The target was acyl carrier protein.

Target sequence: MASQLDFKELQELSAEILGIDPEQVQMDKSFQRDLAADSLDLVELIAAIEDKYDVELPDEELEKMKTIADLWKFLEQKTAERLEA

Starting minibinder sequence: SPITEEEREEMIRIAREVIRVGGRLARKLARFAIKVLRENPESDDPEGVREHLRQIAERIRKQGPEVGRLARRILRILA

Every structure, and every gain, loss or tie in binding, was computed rather than measured.

## Round 1: Q55R

According to the prediction, Q55R made the binder better at holding the target. Q55, on the binder's third helix, had only grazed target L40. The arginine packed against that leucine and formed a salt bridge with target D38, so its length and positive charge probably both helped. Elsewhere, binder F32 gained contact with target V43, while binder R59 lost a hydrogen bond to the backbone of target L40. Q55R was carried forward.

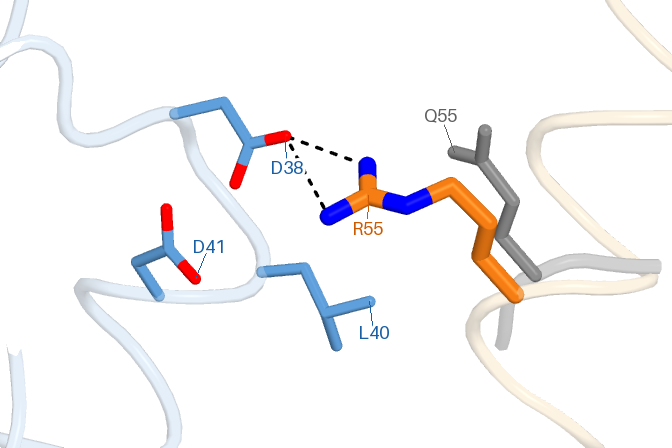
Q55R beside target D38, L40 and D41, with the old side chain in gray, the new one in orange and target residues in blue. Here and below, any dashes link polar atoms that lie close in one sampled model; a bond that most other predictions lack is treated as absent in the text.

## Round 2: T4P, R13E and L25S

After T4P, R13E and L25S, the binder was predicted to hold on far more loosely than the best design so far, and no reliable bound arrangement emerged. Binder T4, in a loop, and R13, on the first helix, had made no steady target contact. Binder L25, on the second helix, had rested against target E44 and A47. That made L25S the likeliest cause, although this round could not separate the replacements. None was kept.

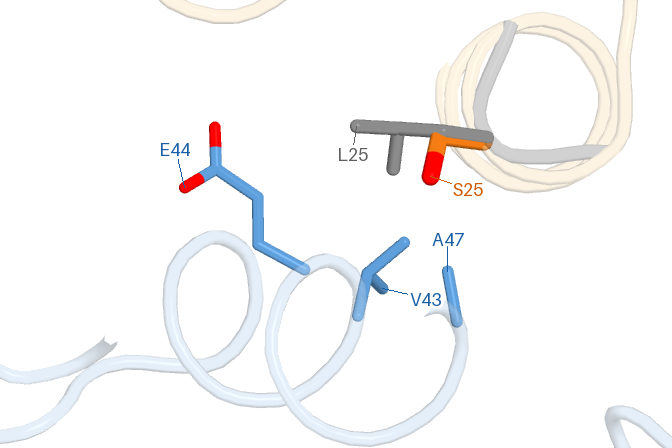
L25S near target V43, E44 and A47, with the variant laid onto the earlier design's pose.

## Round 3: L25S

The predicted change in binding for L25S alone was a large decrease, again with no dependable placement on the target. Serine is small and polar, and probably could not replace the leucine's packing against target E44 and A47 in this design. This replacement was thus enough to cause a loss like the previous one, and it was dropped.

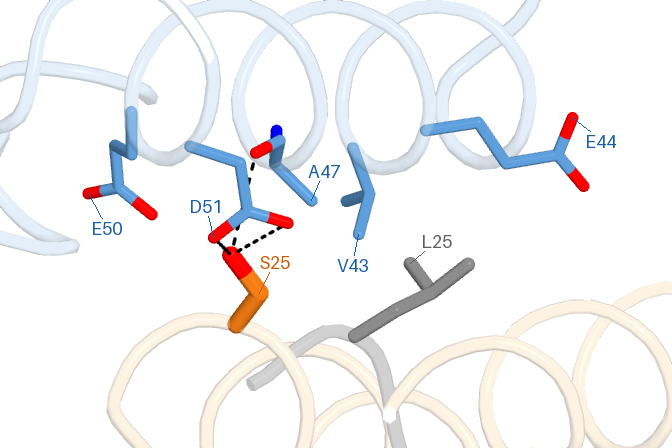
L25S with target V43, E44, A47, E50 and D51.

## Round 4: V18I

Relative to the best design so far, V18I left the modelled association about the same. Neither side chain at this position on the binder's first helix touched the target steadily, so the extra carbon presumably had little to contribute. V18 stayed.

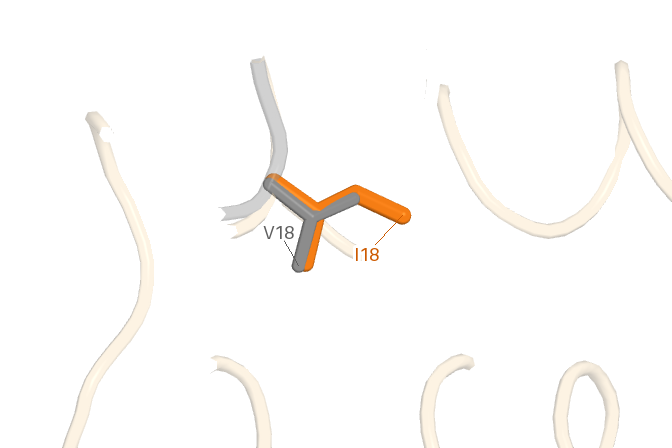
V18I, with no target residue close enough to be drawn.

## Round 5: R16E, L29F and H52F

According to the prediction, R16E, L29F and H52F together made the binder about as good as before at holding the target. Binder position 16 had no steady contact either way. On the second helix, L29 had touched only target V43, whereas F29 also reached L40 and E44. On the third helix, F52 gained packing against target L40, while binder R59 lost its packing against target E44. The added contacts brought no net benefit, and the set was not kept.

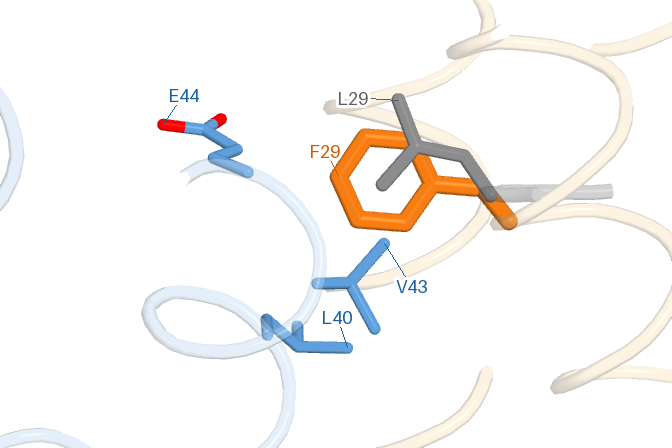
L29F with target L40, V43 and E44.

## Round 6: L25S, L29F and P41A

After L25S, L29F and P41A, the binder was expected to hold on more tightly than the best design so far. Binder S25 gave up the leucine's packing and hydrogen-bonded to target D51. Binder F29 spread across target L40, V43, E44 and A47, while the binder's loop position 41 still made no steady contact.

Nearby, binder R24 traded salt bridges with target E50 and D51 for one with D54 and a hydrogen bond to the E50 backbone. Binder K28 gained packing against target I46, and binder R59 lost its salt bridge with target D41.

The ring of F29 may have covered the surface that L25 vacated, allowing a serine that had been harmful alone. No single replacement could take the credit, and all three were carried forward.

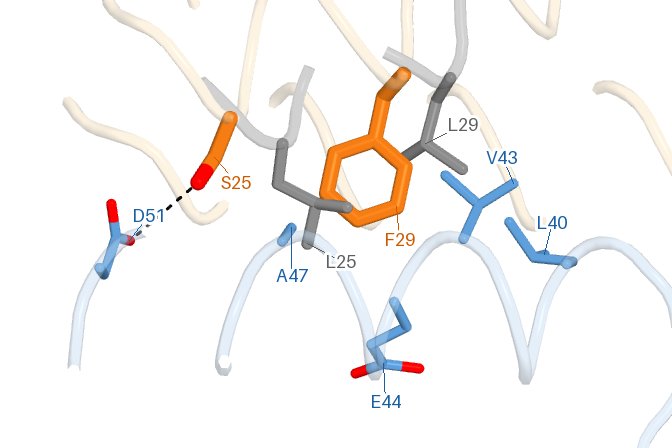
L29F and L25S with target L40, V43, E44, A47 and D51.

## Round 7: R55F

The computed effect of R55F was a large decrease in binding. By this stage binder R55 formed salt bridges with both target D38 and D41 and lay against L40. With phenylalanine, the binder could not be placed with confidence, plausibly because an uncharged ring could not pair with those aspartates. R55 stayed.

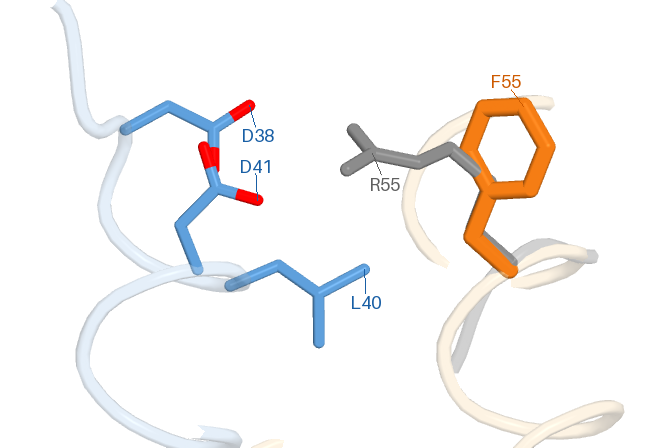
R55F with target D38, L40 and D41.

## Round 8: H52F

Relative to the best design so far, H52F greatly strengthened the predicted association. Binder H52 now packed against target L40, and F52 did likewise, so the contacts alone did not explain the gain. A more hydrophobic ring may have suited the leucine better. The same replacement had been part of the neutral set in round 5, suggesting that its value depended on the rest of the sequence. H52F was carried forward.

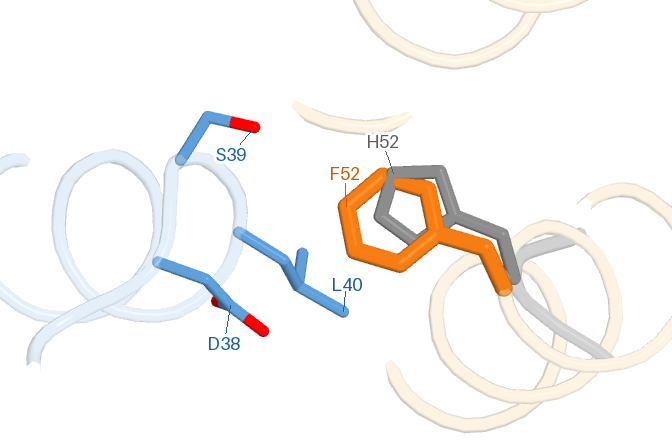
H52F with target D38, S39 and L40.

## Round 9: R24W, S25I and K28R

According to the prediction, R24W, S25I and K28R made the binder far worse at holding the target. All three sat on its second helix. W24 packed against target A47, E50 and D51 and hydrogen-bonded to E50, but lost the D54 salt bridge and the bond to the V55 backbone. I25 exchanged a hydrogen bond to target D51 for contact with A47. R28 kept the lysine's salt bridges with target E50 and D59 and its bond to the L57 backbone, but packed against A47 instead of V43 and E50.

Among other shifts, binder F29 lost target A47 and binder R55 lost target D41. The lost polar contacts may have outweighed the new packing, but no replacement could be singled out. All were discarded.

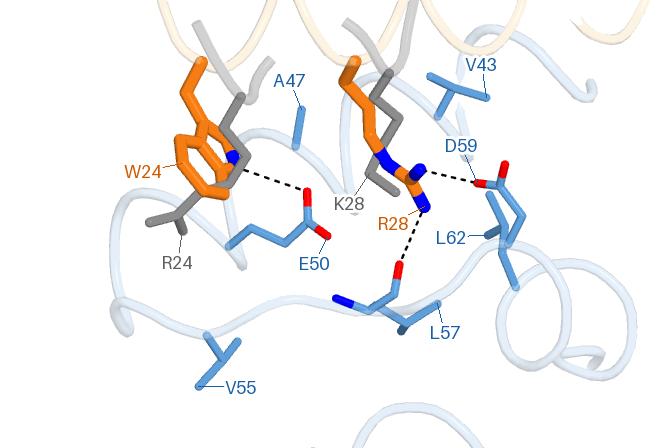
K28R and R24W with target V43, A47, E50, V55, L57, D59 and L62.

## Round 10: I56S

After I56S, the modelled hold was far looser than that of the best design so far. I56, on the binder's third helix, had packed against target L40, which serine scarcely reached. The smaller, polar side chain probably left a gap in the hydrophobic cover around that leucine. I56 stayed.

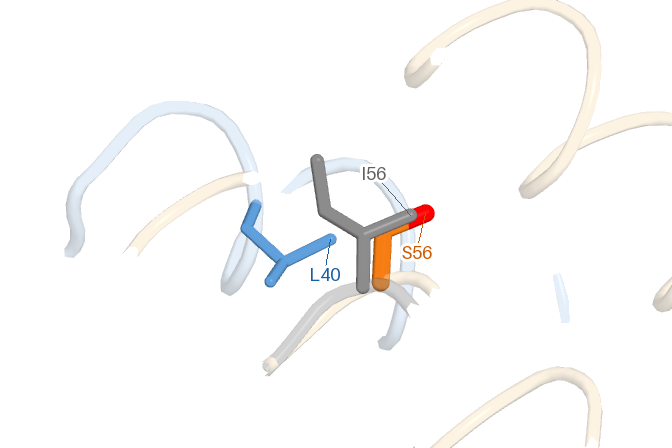
I56S with target L40.

## Round 11: F32Q

For F32Q, the predicted change in binding was a large decrease. F32, on the binder's second helix, had lain across target S39, L40 and V43. The variant yielded no trustworthy complex, suggesting that a flexible, polar amide was a poor substitute for the ring. It was not kept.

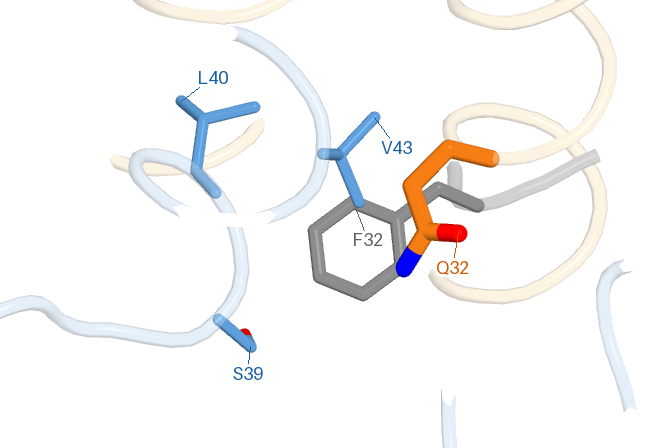
F32Q with target S39, L40 and V43.

## Round 12: K28Y

Relative to the best design so far, K28Y greatly weakened the computed association and left the binder's placement uncertain. Binder K28 had packed against target V43 and E50, formed salt bridges with E50 and D59, and hydrogen-bonded to the L57 backbone. A bulky, neutral tyrosine was probably ill suited to this acidic site. K28 stayed.

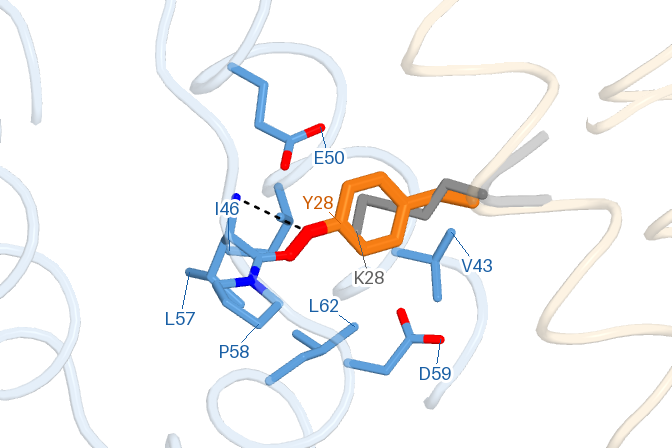
K28Y with target V43, I46, E50, L57, P58, D59 and L62.

## Round 13: F32Y

According to the prediction, F32Y made the binder worse at holding the target. Tyrosine retained the contacts with target S39, L40 and V43, so these did not account for the loss. Its hydroxyl may have been costly to accommodate on a largely nonpolar patch. F32 stayed.

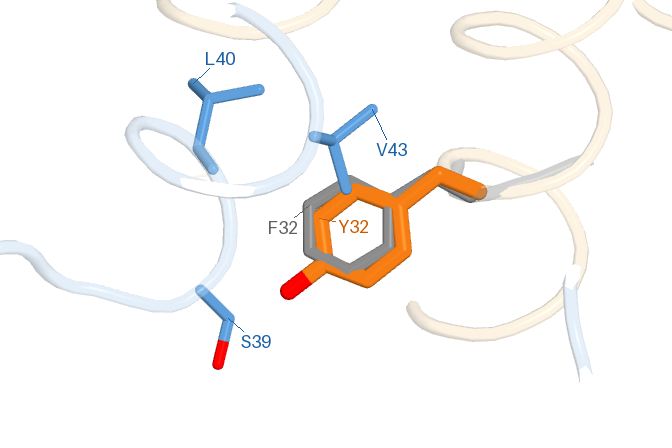
F32Y with target S39, L40 and V43.

## Round 14: R55N

After R55N, the binder was predicted to hold on far more loosely than the best design so far. Asparagine lost the salt bridges with target D38 and D41 and hardly met L40, probably because it was both neutral and short. Binder F29 also lost target A47. Binder K35 gained a salt bridge with target E63 and binder R59 gained contact with target L40, but these did not compensate. R55N was dropped.

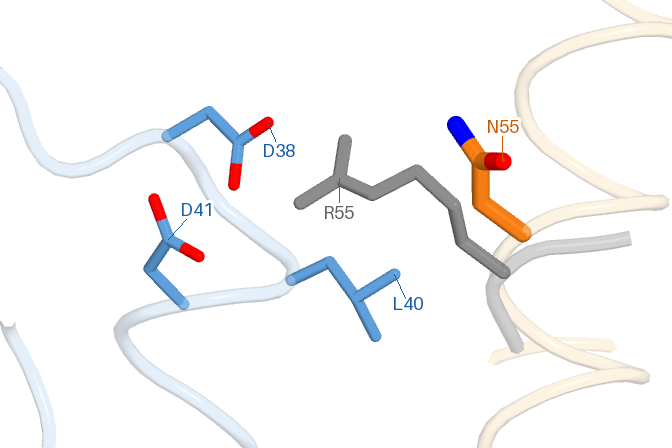
R55N with target D38, L40 and D41.

## Round 15: F32H

The computed change in binding for F32H was a decrease. Histidine kept the packing against target S39, L40 and V43 and added a hydrogen bond to S39, while binder F52 gained contact with target D38. The loss despite these additions suggested that a nonpolar ring mattered more here than a hydrogen bond. F32 was retained.

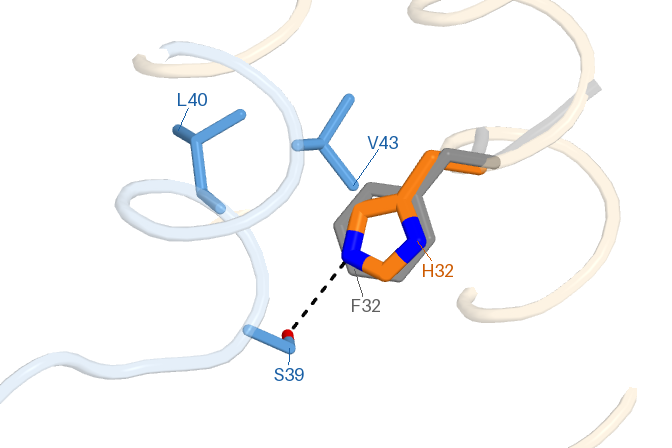
F32H with target S39, L40 and V43.

## Round 16: R55Q

Relative to the best design so far, R55Q greatly weakened the predicted association. Restoring the starting glutamine removed the salt bridges with target D38 and D41 and most of the contact with L40. As with asparagine, binder K35 paired with target E63 and binder R59 reached target L40. A longer neutral amide apparently could not stand in for arginine either, and R55 stayed.

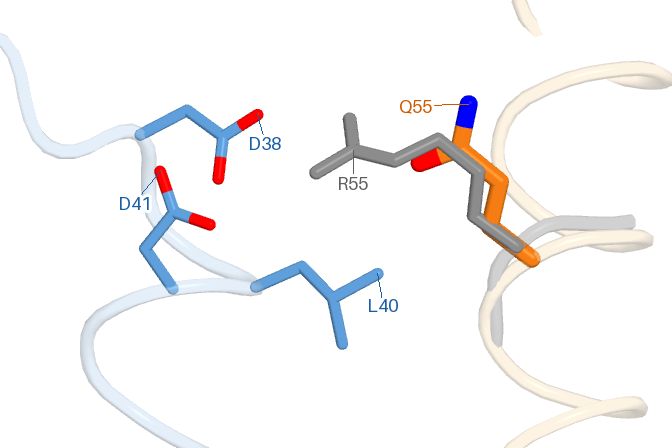
R55Q with target D38, L40 and D41.

## Round 17: R55K

According to the prediction, R55K made the binder worse at holding the target, though less severely than the neutral replacements had. Lysine still packed against target L40 but formed neither salt bridge. Its charge and length may have preserved some benefit, while arginine's broader, farther-reaching guanidinium group seemed necessary to engage target D38 and D41. R55K was not kept.

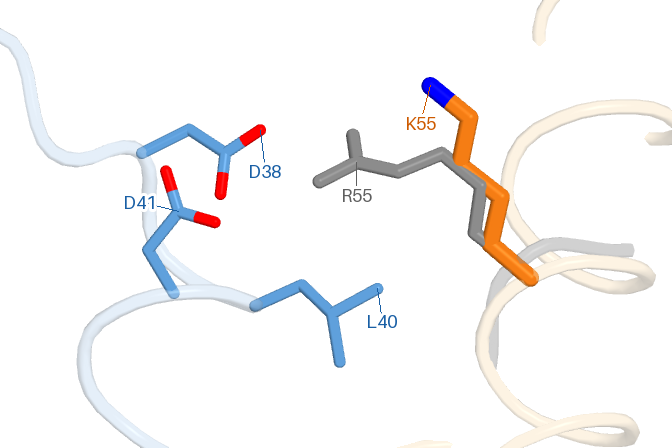
R55K with target D38, L40 and D41.

## Round 18: F32I

After F32I, the expected hold was far looser than that of the best design so far. Isoleucine kept contact with target V43 but lost S39 and L40, and a new salt bridge from binder K35 to target E63 did not make up for it. Hydrophobicity alone seemed insufficient without the reach of a flat ring. F32 stayed.

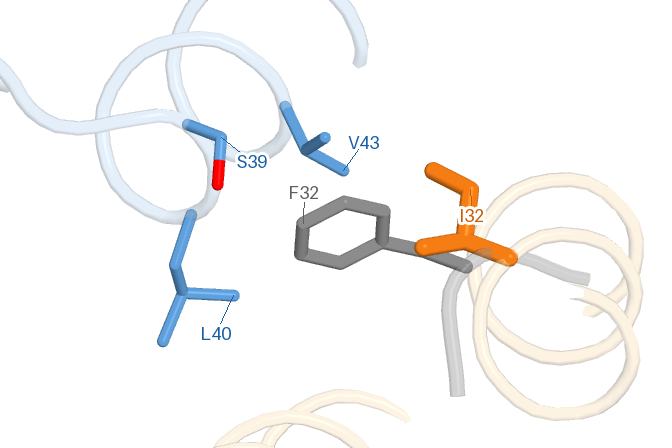
F32I with target S39, L40 and V43.

## The final design

The best design overall came from round 8 and carried L25S, L29F, P41A, H52F and Q55R. It was predicted to bind far better than the starting design, with a confidently modelled interface.

Final sequence: SPITEEEREEMIRIAREVIRVGGRSARKFARFAIKVLRENAESDDPEGVREFLRRIAERIRKQGPEVGRLARRILRILA

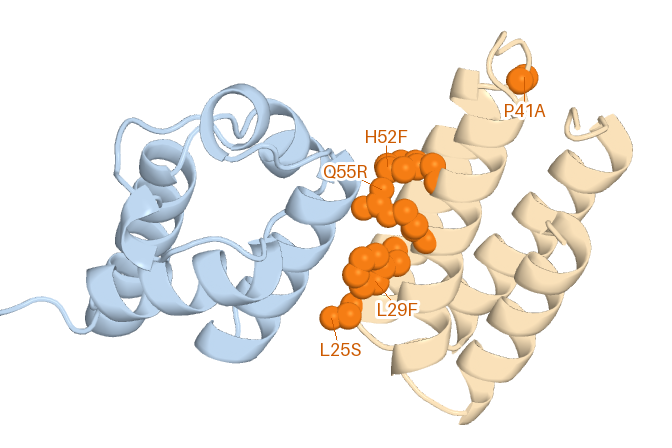
The whole final complex, with the target in pale blue, the binder in pale orange and the side chains that differ from the start as orange spheres.

## What the target wanted from a binder

The predictions favored a hydrophobic center over target L40, V43 and A47, supplied by binder F29 and F32 on the second helix and F52 and I56 on the third. All four touched target L40. At binder position 32, phenylalanine beat every alternative tried: more polar rings were worse, and side chains without a ring were far worse.

Around that center, the predictions favored long, positively charged side chains facing the target's acids. The clearest case was arginine at binder position 55, paired with target D38 and D41, where even lysine fell short. Binder K28 engaged target E50 and D59. Binder R24, R31 and R59 paired with target D54, D59 and E44, respectively, although none of these three was tested alone.

The changes to avoid, as modelled, were a neutral residue at binder position 55, tyrosine at 28, serine at 56, and the combination of R24W, S25I and K28R. Serine at binder position 25 was favored only in designs that also carried F29 and A41, suggesting that a packing residue could be given up when a neighbor covered the same target surface.